Q: The target is the biotin carboxyl carrier protein subunit of acetyl-CoA carboxylase from Bacillota, possibly just one domain of it: MKTYKVTVNDKEYIVKLEEVDANTAVEQPETAAVSANQTSQHAAPVASGNGEVVEAPLQGAILKLFIQPGTEIKMGETVLIIEAMKLENEVVAPRDGVVQEVFVKEGQMVDAEDALYSLV

The starting design is a 93-residue minibinder: SSYFAIQAEKERIIMEMVTFIALKAMEYHKAMKKEGIDDFKEAVRLAKRMFYLFVMKMQKKHGFDFAADLGLPKGPPTDSNLKNISVELLSDQ

This is the structural model for those sequences.
Amino acid sequence: MKTYKVTVNDKEYIVKLEEVDANTAVEQPETAAVSANQTSQHAAPVASGNGEVVEAPLQGAILKLFIQPGTEIKMGETVLIIEAMKLENEVVAPRDGVVQEVFVKEGQMVDAEDALYSLV
Amino acid sequence: SSYFAIQAEKERIIMEMVTFIALKAMEYHKAMKKEGIDDFKEAVRLAKRMFYLFVMKMQKKHGFDFAADLGLPKGPPTDSNLKNISVELLSDQ
Repeated sequence: MKTYKVTVNDKEYIVKLEEVDANTAVEQPETAAVSANQTSQHAAPVASGNGEVVEAPLQGAILKLFIQPGTEIKMGETVLIIEAMKLENEVVAPRDGVVQEVFVKEGQMVDAEDALYSLV
Repeated sequence: SSYFAIQAEKERIIMEMVTFIALKAMEYHKAMKKEGIDDFKEAVRLAKRMFYLFVMKMQKKHGFDFAADLGLPKGPPTDSNLKNISVELLSDQ
């Protein structure tokens, strides 16, 4: 059992974790029902090379990819999943925008700070 | 009365998010050690980025402004923007 103190600004929290299988406090299981499966890919020209590159937060395999060039995304929307350390790590959009370019494919291994996609 | 129920639900979800960052820090640290890198500060740095993204997801899911409740700055999850978040190991039994 490990005990952590987590501080967020002026607020402190005590978290106790055990290294047993499957009984983590955060379950990953809820499929975020992607309510809008329709990506409206209108004729927004994607400017190559000028977008903000979003990098991988950690090393892992791209398990699922929900975006393609021209996809309109909103802050907090899941754009891909990285499998690392036997965990599915949801990568959400850091802000609203349009995906300019996607540098990765499902099944691809990435290292930390590898480019995932660009956003305008 | 519904005010107290809403606050209790917010606190429960906040505890989930706080638990998430501790879990990610622990697991990233273990994965780094398997690669020969024992750097808990770096594990925490990565965990803070995933925590910020998880807060954004939970805001979308539940409709609460958790970033405001937690005092998180608006903007990208840079190290500078996340500097006031920390994870410390207190005990290992």

How does it sit on the target?

A: All structures and binding changes here are computed predictions, not observations. The binder's terminal strand pairs, backbone to backbone, with the target's first strand. Helix 1 lays Val18, Ala22 and Met26 across a patch that includes target Tyr4, Val6, Tyr13 and Leu17, while its Tyr28 hydrogen-bonds to target Asn89. On helix 2, Met50 rests against target Pro57, and Lys57 forms a salt bridge with target Glu90.

Q: Call the best design so far the template. Do glutamine in place of its Glu27, threonine in place of Ser86, valine in place of Leu89 and asparagine in place of Gln93 tend to improve or spoil binding?

A: They are predicted to do neither, so the template stays. Gln27 gains a hydrogen bond to the backbone of target Ala22, and Thr86 adds one to target Thr7. The smaller Val89 loses target Lys2, while Asn93 keeps the backbone pairing. Gains and losses may cancel.

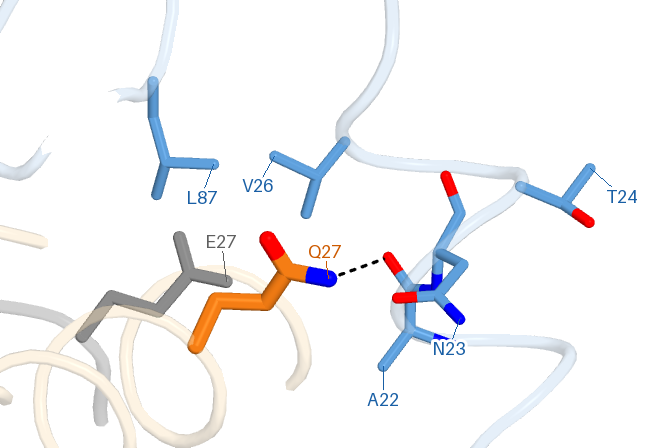
Glutamine in place of Glu27, with the old side chain gray, the new one orange and target residues, including Ala22, Val26 and Leu87, blue. Dashes in these pictures mark polar contacts in a single prediction; a bond that most other predictions lack is treated as absent in the text.

Q: Does the mutant with tyrosine in place of Leu89 bind more tightly than the template?

A: No, predicted binding is essentially unchanged. Tyrosine lies against target Lys2 and Tyr4 as leucine does, so the ring seems to add little. Further along the strand, Ser91 and Asp92 lose some contact.

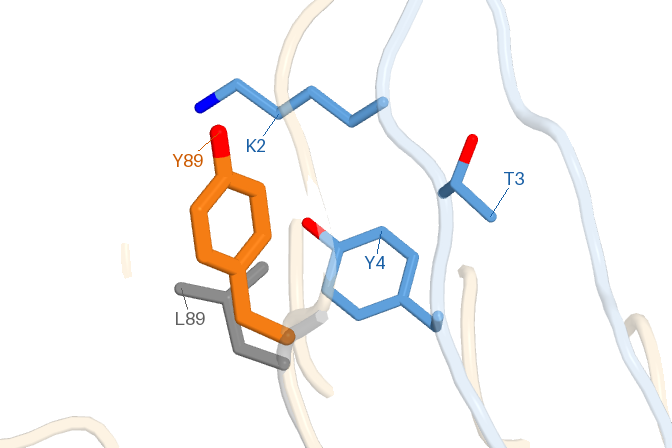
Tyrosine in place of Leu89, beside target Lys2, Thr3 and Tyr4.

Q: With lysine in place of Met26 and arginine in place of Lys60, would binding suffer?

A: No, it is predicted to improve, and this mutant becomes the template. On helix 2, Lys60 only grazes the target, whereas arginine reaches target Lys74 and Glu77. Lys26 keeps target Leu17 but loses target Tyr4. Arginine's reach toward an acidic residue could explain the gain, though neither swap is tested alone.

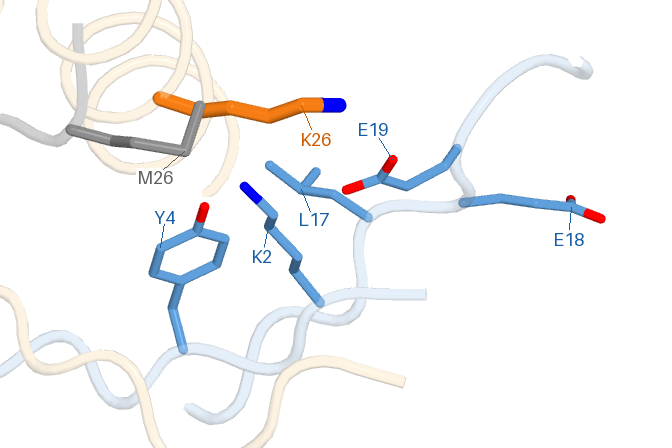
Lysine in place of Met26, near target Tyr4 and Leu17.

Q: Do alanine in place of Met50 and serine in place of Lys57 improve or spoil binding?

A: They are predicted to spoil it. Met50 packs against target Pro57, Leu58 and Asn89, and alanine scarcely reaches the last of these. Serine cannot keep the salt bridge to target Glu90. Shortening either side chain could loosen helix 2's hold.

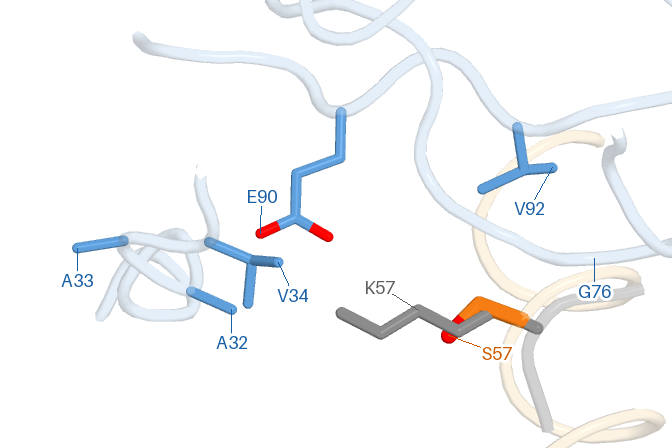
Serine in place of Lys57, near target Gly76, Glu90 and Val92.

Q: Is binding tighter with isoleucine in place of Lys57 and threonine in place of Asn84?

A: No, modelled binding is weaker. Ile57 trades the salt bridge for nonpolar contact with target Val92. In the loop before the strand, Thr84 keeps the backbone pairing with target Asn9 but loses asparagine's additional hydrogen bond and packing there. Either loss may be responsible.

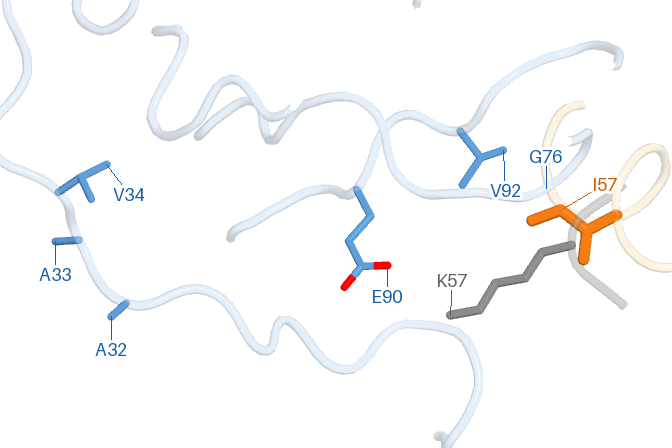
Isoleucine in place of Lys57, near target Glu90 and Val92.

Q: Would binding suffer with methionine in place of Lys26 and glutamine in place of Glu27?

A: No, it is expected to improve, and both swaps enter the template. The restored methionine keeps target Leu17 and adds target Lys2, Tyr4 and Ala22, plausibly suiting this largely nonpolar patch. Where Glu27 hardly meets the target, Gln27 bonds to the backbone of target Ala22. That bond also appears in the first mutant without a net gain, so glutamine cannot take sole credit.

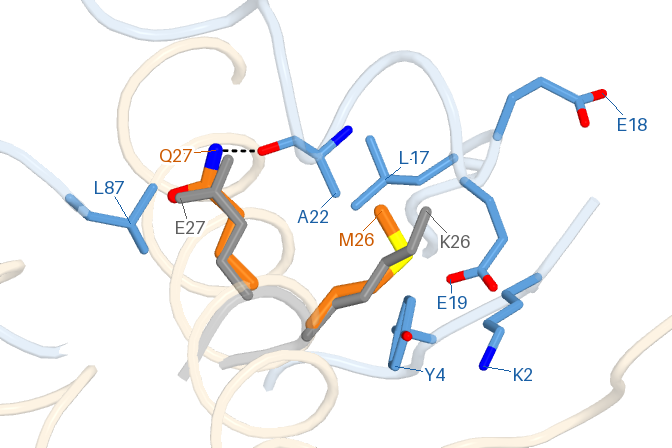
Methionine in place of Lys26 and glutamine in place of Glu27, near target Tyr4, Leu17 and Ala22.

Q: Do isoleucine in place of Phe54 and methionine in place of Lys57 tend to help or spoil binding?

A: They spoil predicted binding badly. Neither side chain at position 54 has a lasting target contact here. Methionine has roughly lysine's shape without its charge, and the bridge to target Glu90 disappears. Arg49, Met56 and Arg60 lose contacts too, suggesting a wider disturbance of helix 2 to which either swap could contribute.

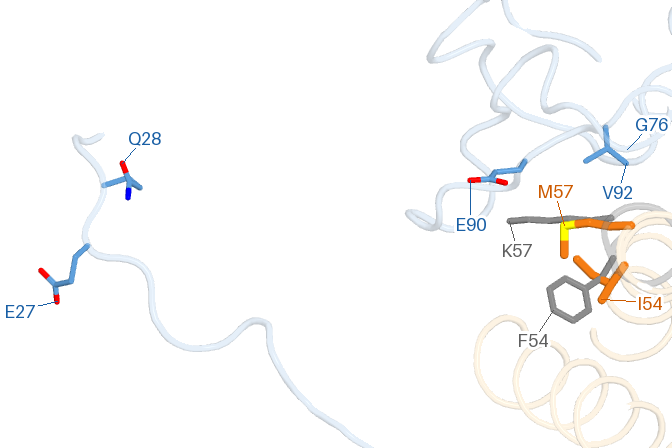
Methionine in place of Lys57 and isoleucine in place of Phe54, with target Gln28, Gly76 and Glu90.

Q: Does valine in place of Asp92 make binding tighter?

A: No, computed binding is about the same. Valine still rests against target Lys2 but gives up aspartate's salt bridge with it. That charge pair near the strand's end appears dispensable.

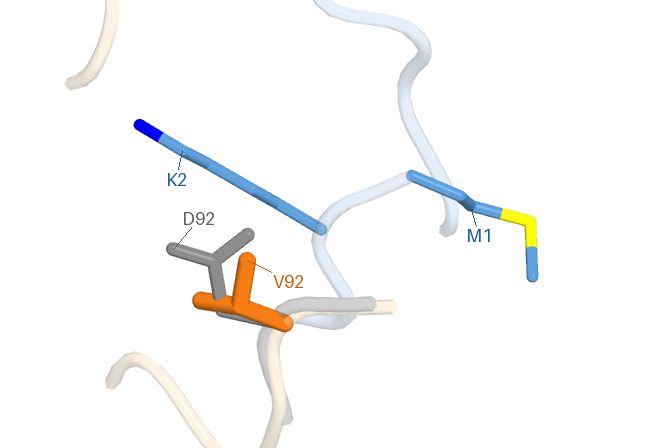
Valine in place of Asp92, beside target Met1 and Lys2.

Q: Take leucine in place of Met56, glutamine in place of Leu70, threonine in place of Ser86 and tyrosine in place of Val87. Would binding suffer?

A: Yes, the predicted loss is large. On helix 3, polar Gln70 gives up leucine's packing against target Val8. In the strand, Tyr87 keeps target Val6 but loses target Tyr4, perhaps because the ring fits poorly. Leu56 touches more of the target than methionine does, and Thr86 adds a hydrogen bond, but these apparently cannot compensate.

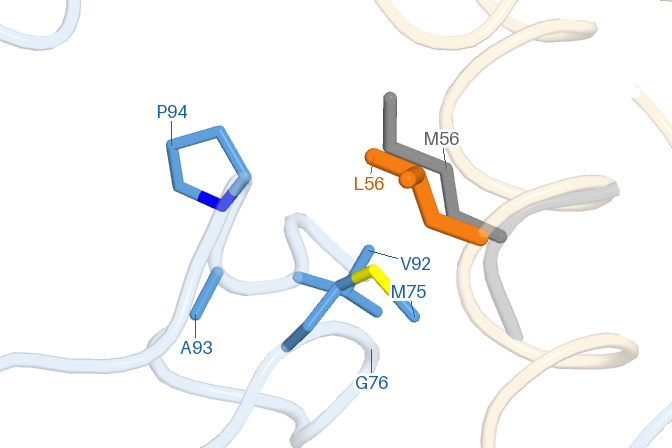
Leucine in place of Met56, near target Met75, Val92 and Pro94.

Q: Does leucine in place of Ala67 improve or spoil binding?

A: It improves predicted binding and joins the template. Neither residue at this helix 3 position touches the target consistently, so the contacts do not explain the gain. Leucine might steady the binder's own fold.

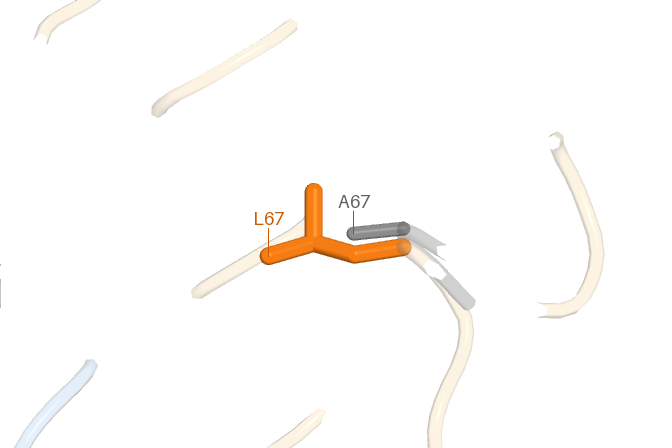
Leucine in place of Ala67, with no target residue close enough to draw.

Q: Does the mutant with methionine in place of Leu23 and tryptophan in place of Ser91 bind more tightly?

A: No, it is predicted to bind much as the template does. On helix 1, Met23 only brushes target Leu17, where leucine packs. Trp91 keeps the backbone pairing with target Thr3 but loses serine's side-chain hydrogen bond, and its bulk finds no new partner.

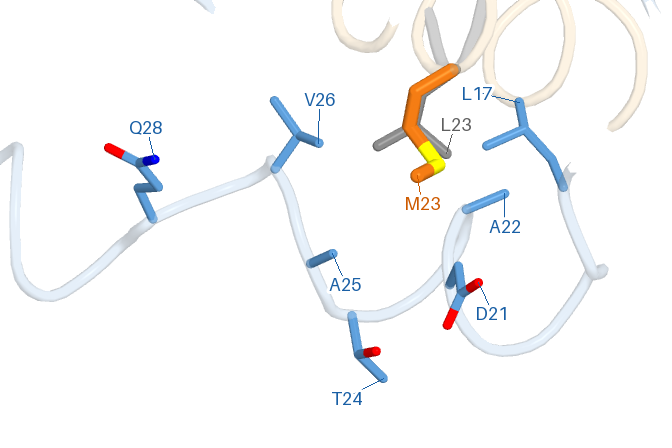
Methionine in place of Leu23, near target Leu17, Asp21 and Val26.

Q: Would binding suffer with arginine in place of Gln27, tyrosine in place of Lys30, isoleucine in place of Arg49 and phenylalanine in place of Gln59?

A: Yes, it is expected to suffer. Arg27 loses the hydrogen bond to target Ala22. On helix 2, isoleucine cannot reproduce Arg49's salt bridge to target Glu113 or its bond to the backbone of target Pro57. Tyr30 finds no lasting partner, and Phe59 merely keeps contact with target Met75. The lost polar links are a likely cause.

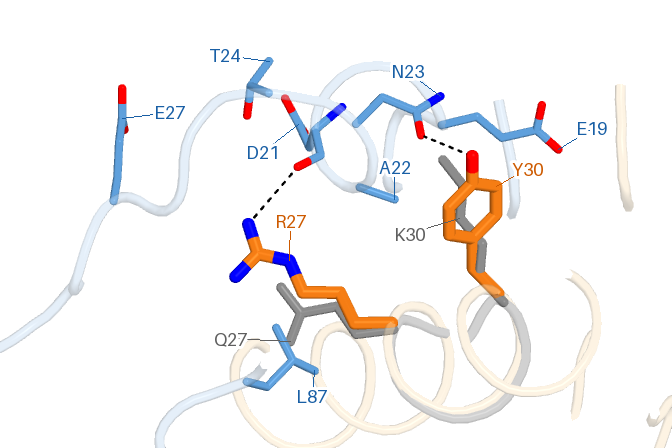
Arginine in place of Gln27 and tyrosine in place of Lys30, with target Glu19, Ala22 and Leu87.

Q: Do glutamate in place of Gln27, lysine in place of Arg49, valine in place of Met50 and lysine in place of Met56 improve or spoil binding?

A: They spoil it, by prediction. The binder's Glu27 loses target Ala22 and sits near the target's own Glu27, where like charges may repel. Lys49 stays positive yet keeps none of arginine's polar links, and the shorter Val50 loses target Pro57. Lys56 exchanges nonpolar packing for a bond to the backbone of target Pro94.

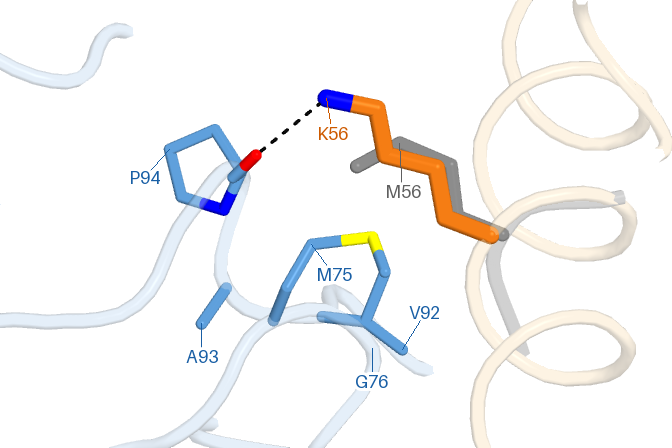
Lysine in place of Met56, near target Met75 and Pro94.

Q: Is binding tighter with tryptophan in place of both Val18 and Met56, and tyrosine in place of both Lys57 and Gln59?

A: No, modelled binding is far weaker. Trp18 adds contact with target Val8, but Trp56 leaves target Met75 and Pro94 for target Pro45. Tyr57 loses the salt bridge and meets target Pro94 instead, while Tyr59 loses target Met75. The bulky rings may push helix 2 out of position.

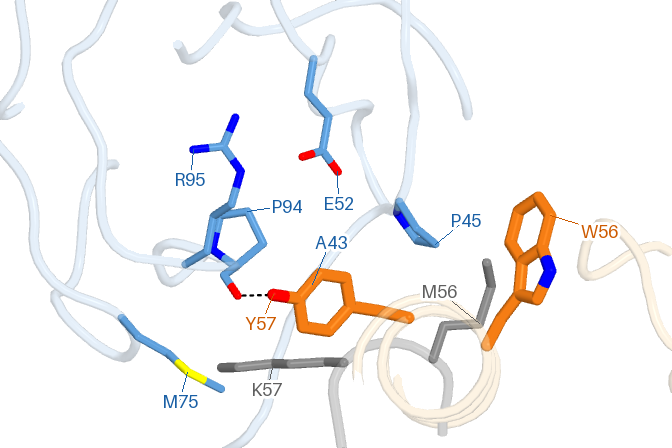
Tyrosine in place of Lys57 and tryptophan in place of Met56, with the old binder laid onto the new pose near target Pro45, Met75 and Pro94.

Q: Would isoleucine in place of Val18 make binding suffer?

A: No, it is predicted to hold steady, and the template keeps valine. Both side chains cover target Val6 and Tyr13, so the extra carbon seems tolerated without benefit.

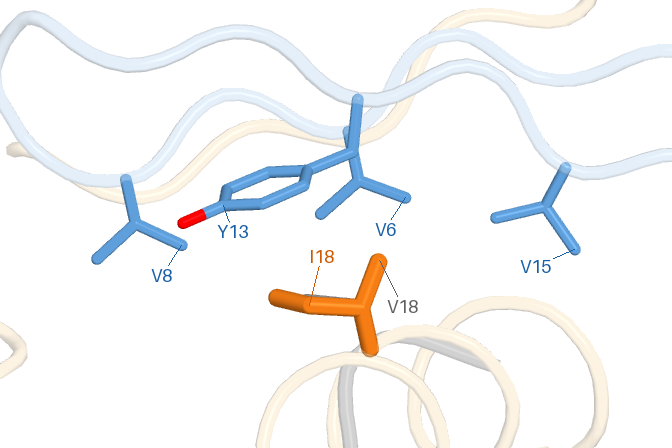
Isoleucine in place of Val18, beside target Val6 and Tyr13.

Q: Do leucine in place of Ile21, glutamate in place of Lys34, serine in place of Gln59 and asparagine in place of Gln93 improve or spoil binding?

A: They improve computed binding, and all are carried forward. Their own contacts explain little: Leu21 eases off target Val6, Ser59 loses target Met75, and Asn93 keeps the backbone pairing with target Met1. Glu34 just reaches target Lys86, a possibly helpful opposite charge. Elsewhere, Leu23, Lys30 and Leu46 gain contacts, so the binder may settle better overall.

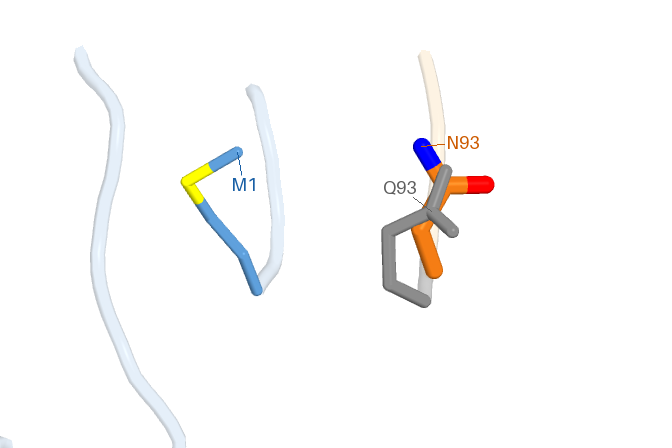
Asparagine in place of Gln93, beside target Met1.

Q: Does the mutant with leucine in place of Tyr28 and lysine in place of Leu89 bind more tightly?

A: No, predicted binding is much weaker. Leu28 keeps target Met85 but loses target Leu87 and, lacking a hydroxyl, the hydrogen bond to target Asn89. Lys89 keeps target Tyr4 but loses target Lys2, possibly through charge repulsion. The two effects cannot be separated.

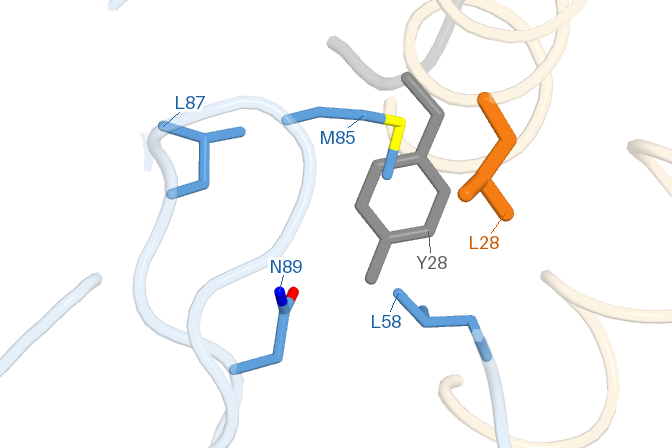
Leucine in place of Tyr28, near target Met85, Leu87 and Asn89.

Q: Which design is best overall?

A: The template carrying Leu21, Gln27, Glu34, Ser59, Arg60, Leu67 and Asn93, with Met26 restored. Its predicted binding is far better than the starting design's, and its interface is modelled with confidence. Its sequence is: SSYFAIQAEKERIIMEMVTFLALKAMQYHKAMKEEGIDDFKEAVRLAKRMFYLFVMKMSRKHGFDFLADLGLPKGPPTDSNLKNISVELLSDN

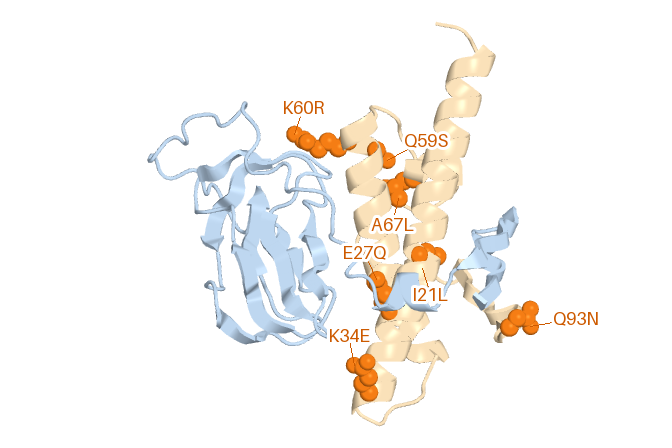
The final complex, with the target pale blue, the binder pale orange and side chains that differ from the start as orange spheres.

Q: What does this target want from a binder?

A: The predictions favor a strand paired with the target's first strand, backed by nonpolar side chains at binder positions 18, 26, 70, 87 and 89. They favor Tyr28 for aromatic packing and hydrogen bonding, a neutral donor at 27, asparagine at 84 and, away from the interface, leucine at 67. On helix 2, they favor methionines at 50 and 56, arginine at 60, and Arg49 and Lys57 paired with target Glu113 and Glu90.

Positions 91 to 93 appear tolerant. The swaps to avoid are those that remove Lys57's charge, crowd helix 2 with rings, replace Arg49 or Tyr28, or make the nonpolar contacts polar. Every mutant lacking Lys57 is predicted to bind more weakly, but each carries other swaps too, so this warning, like the others, remains an inference.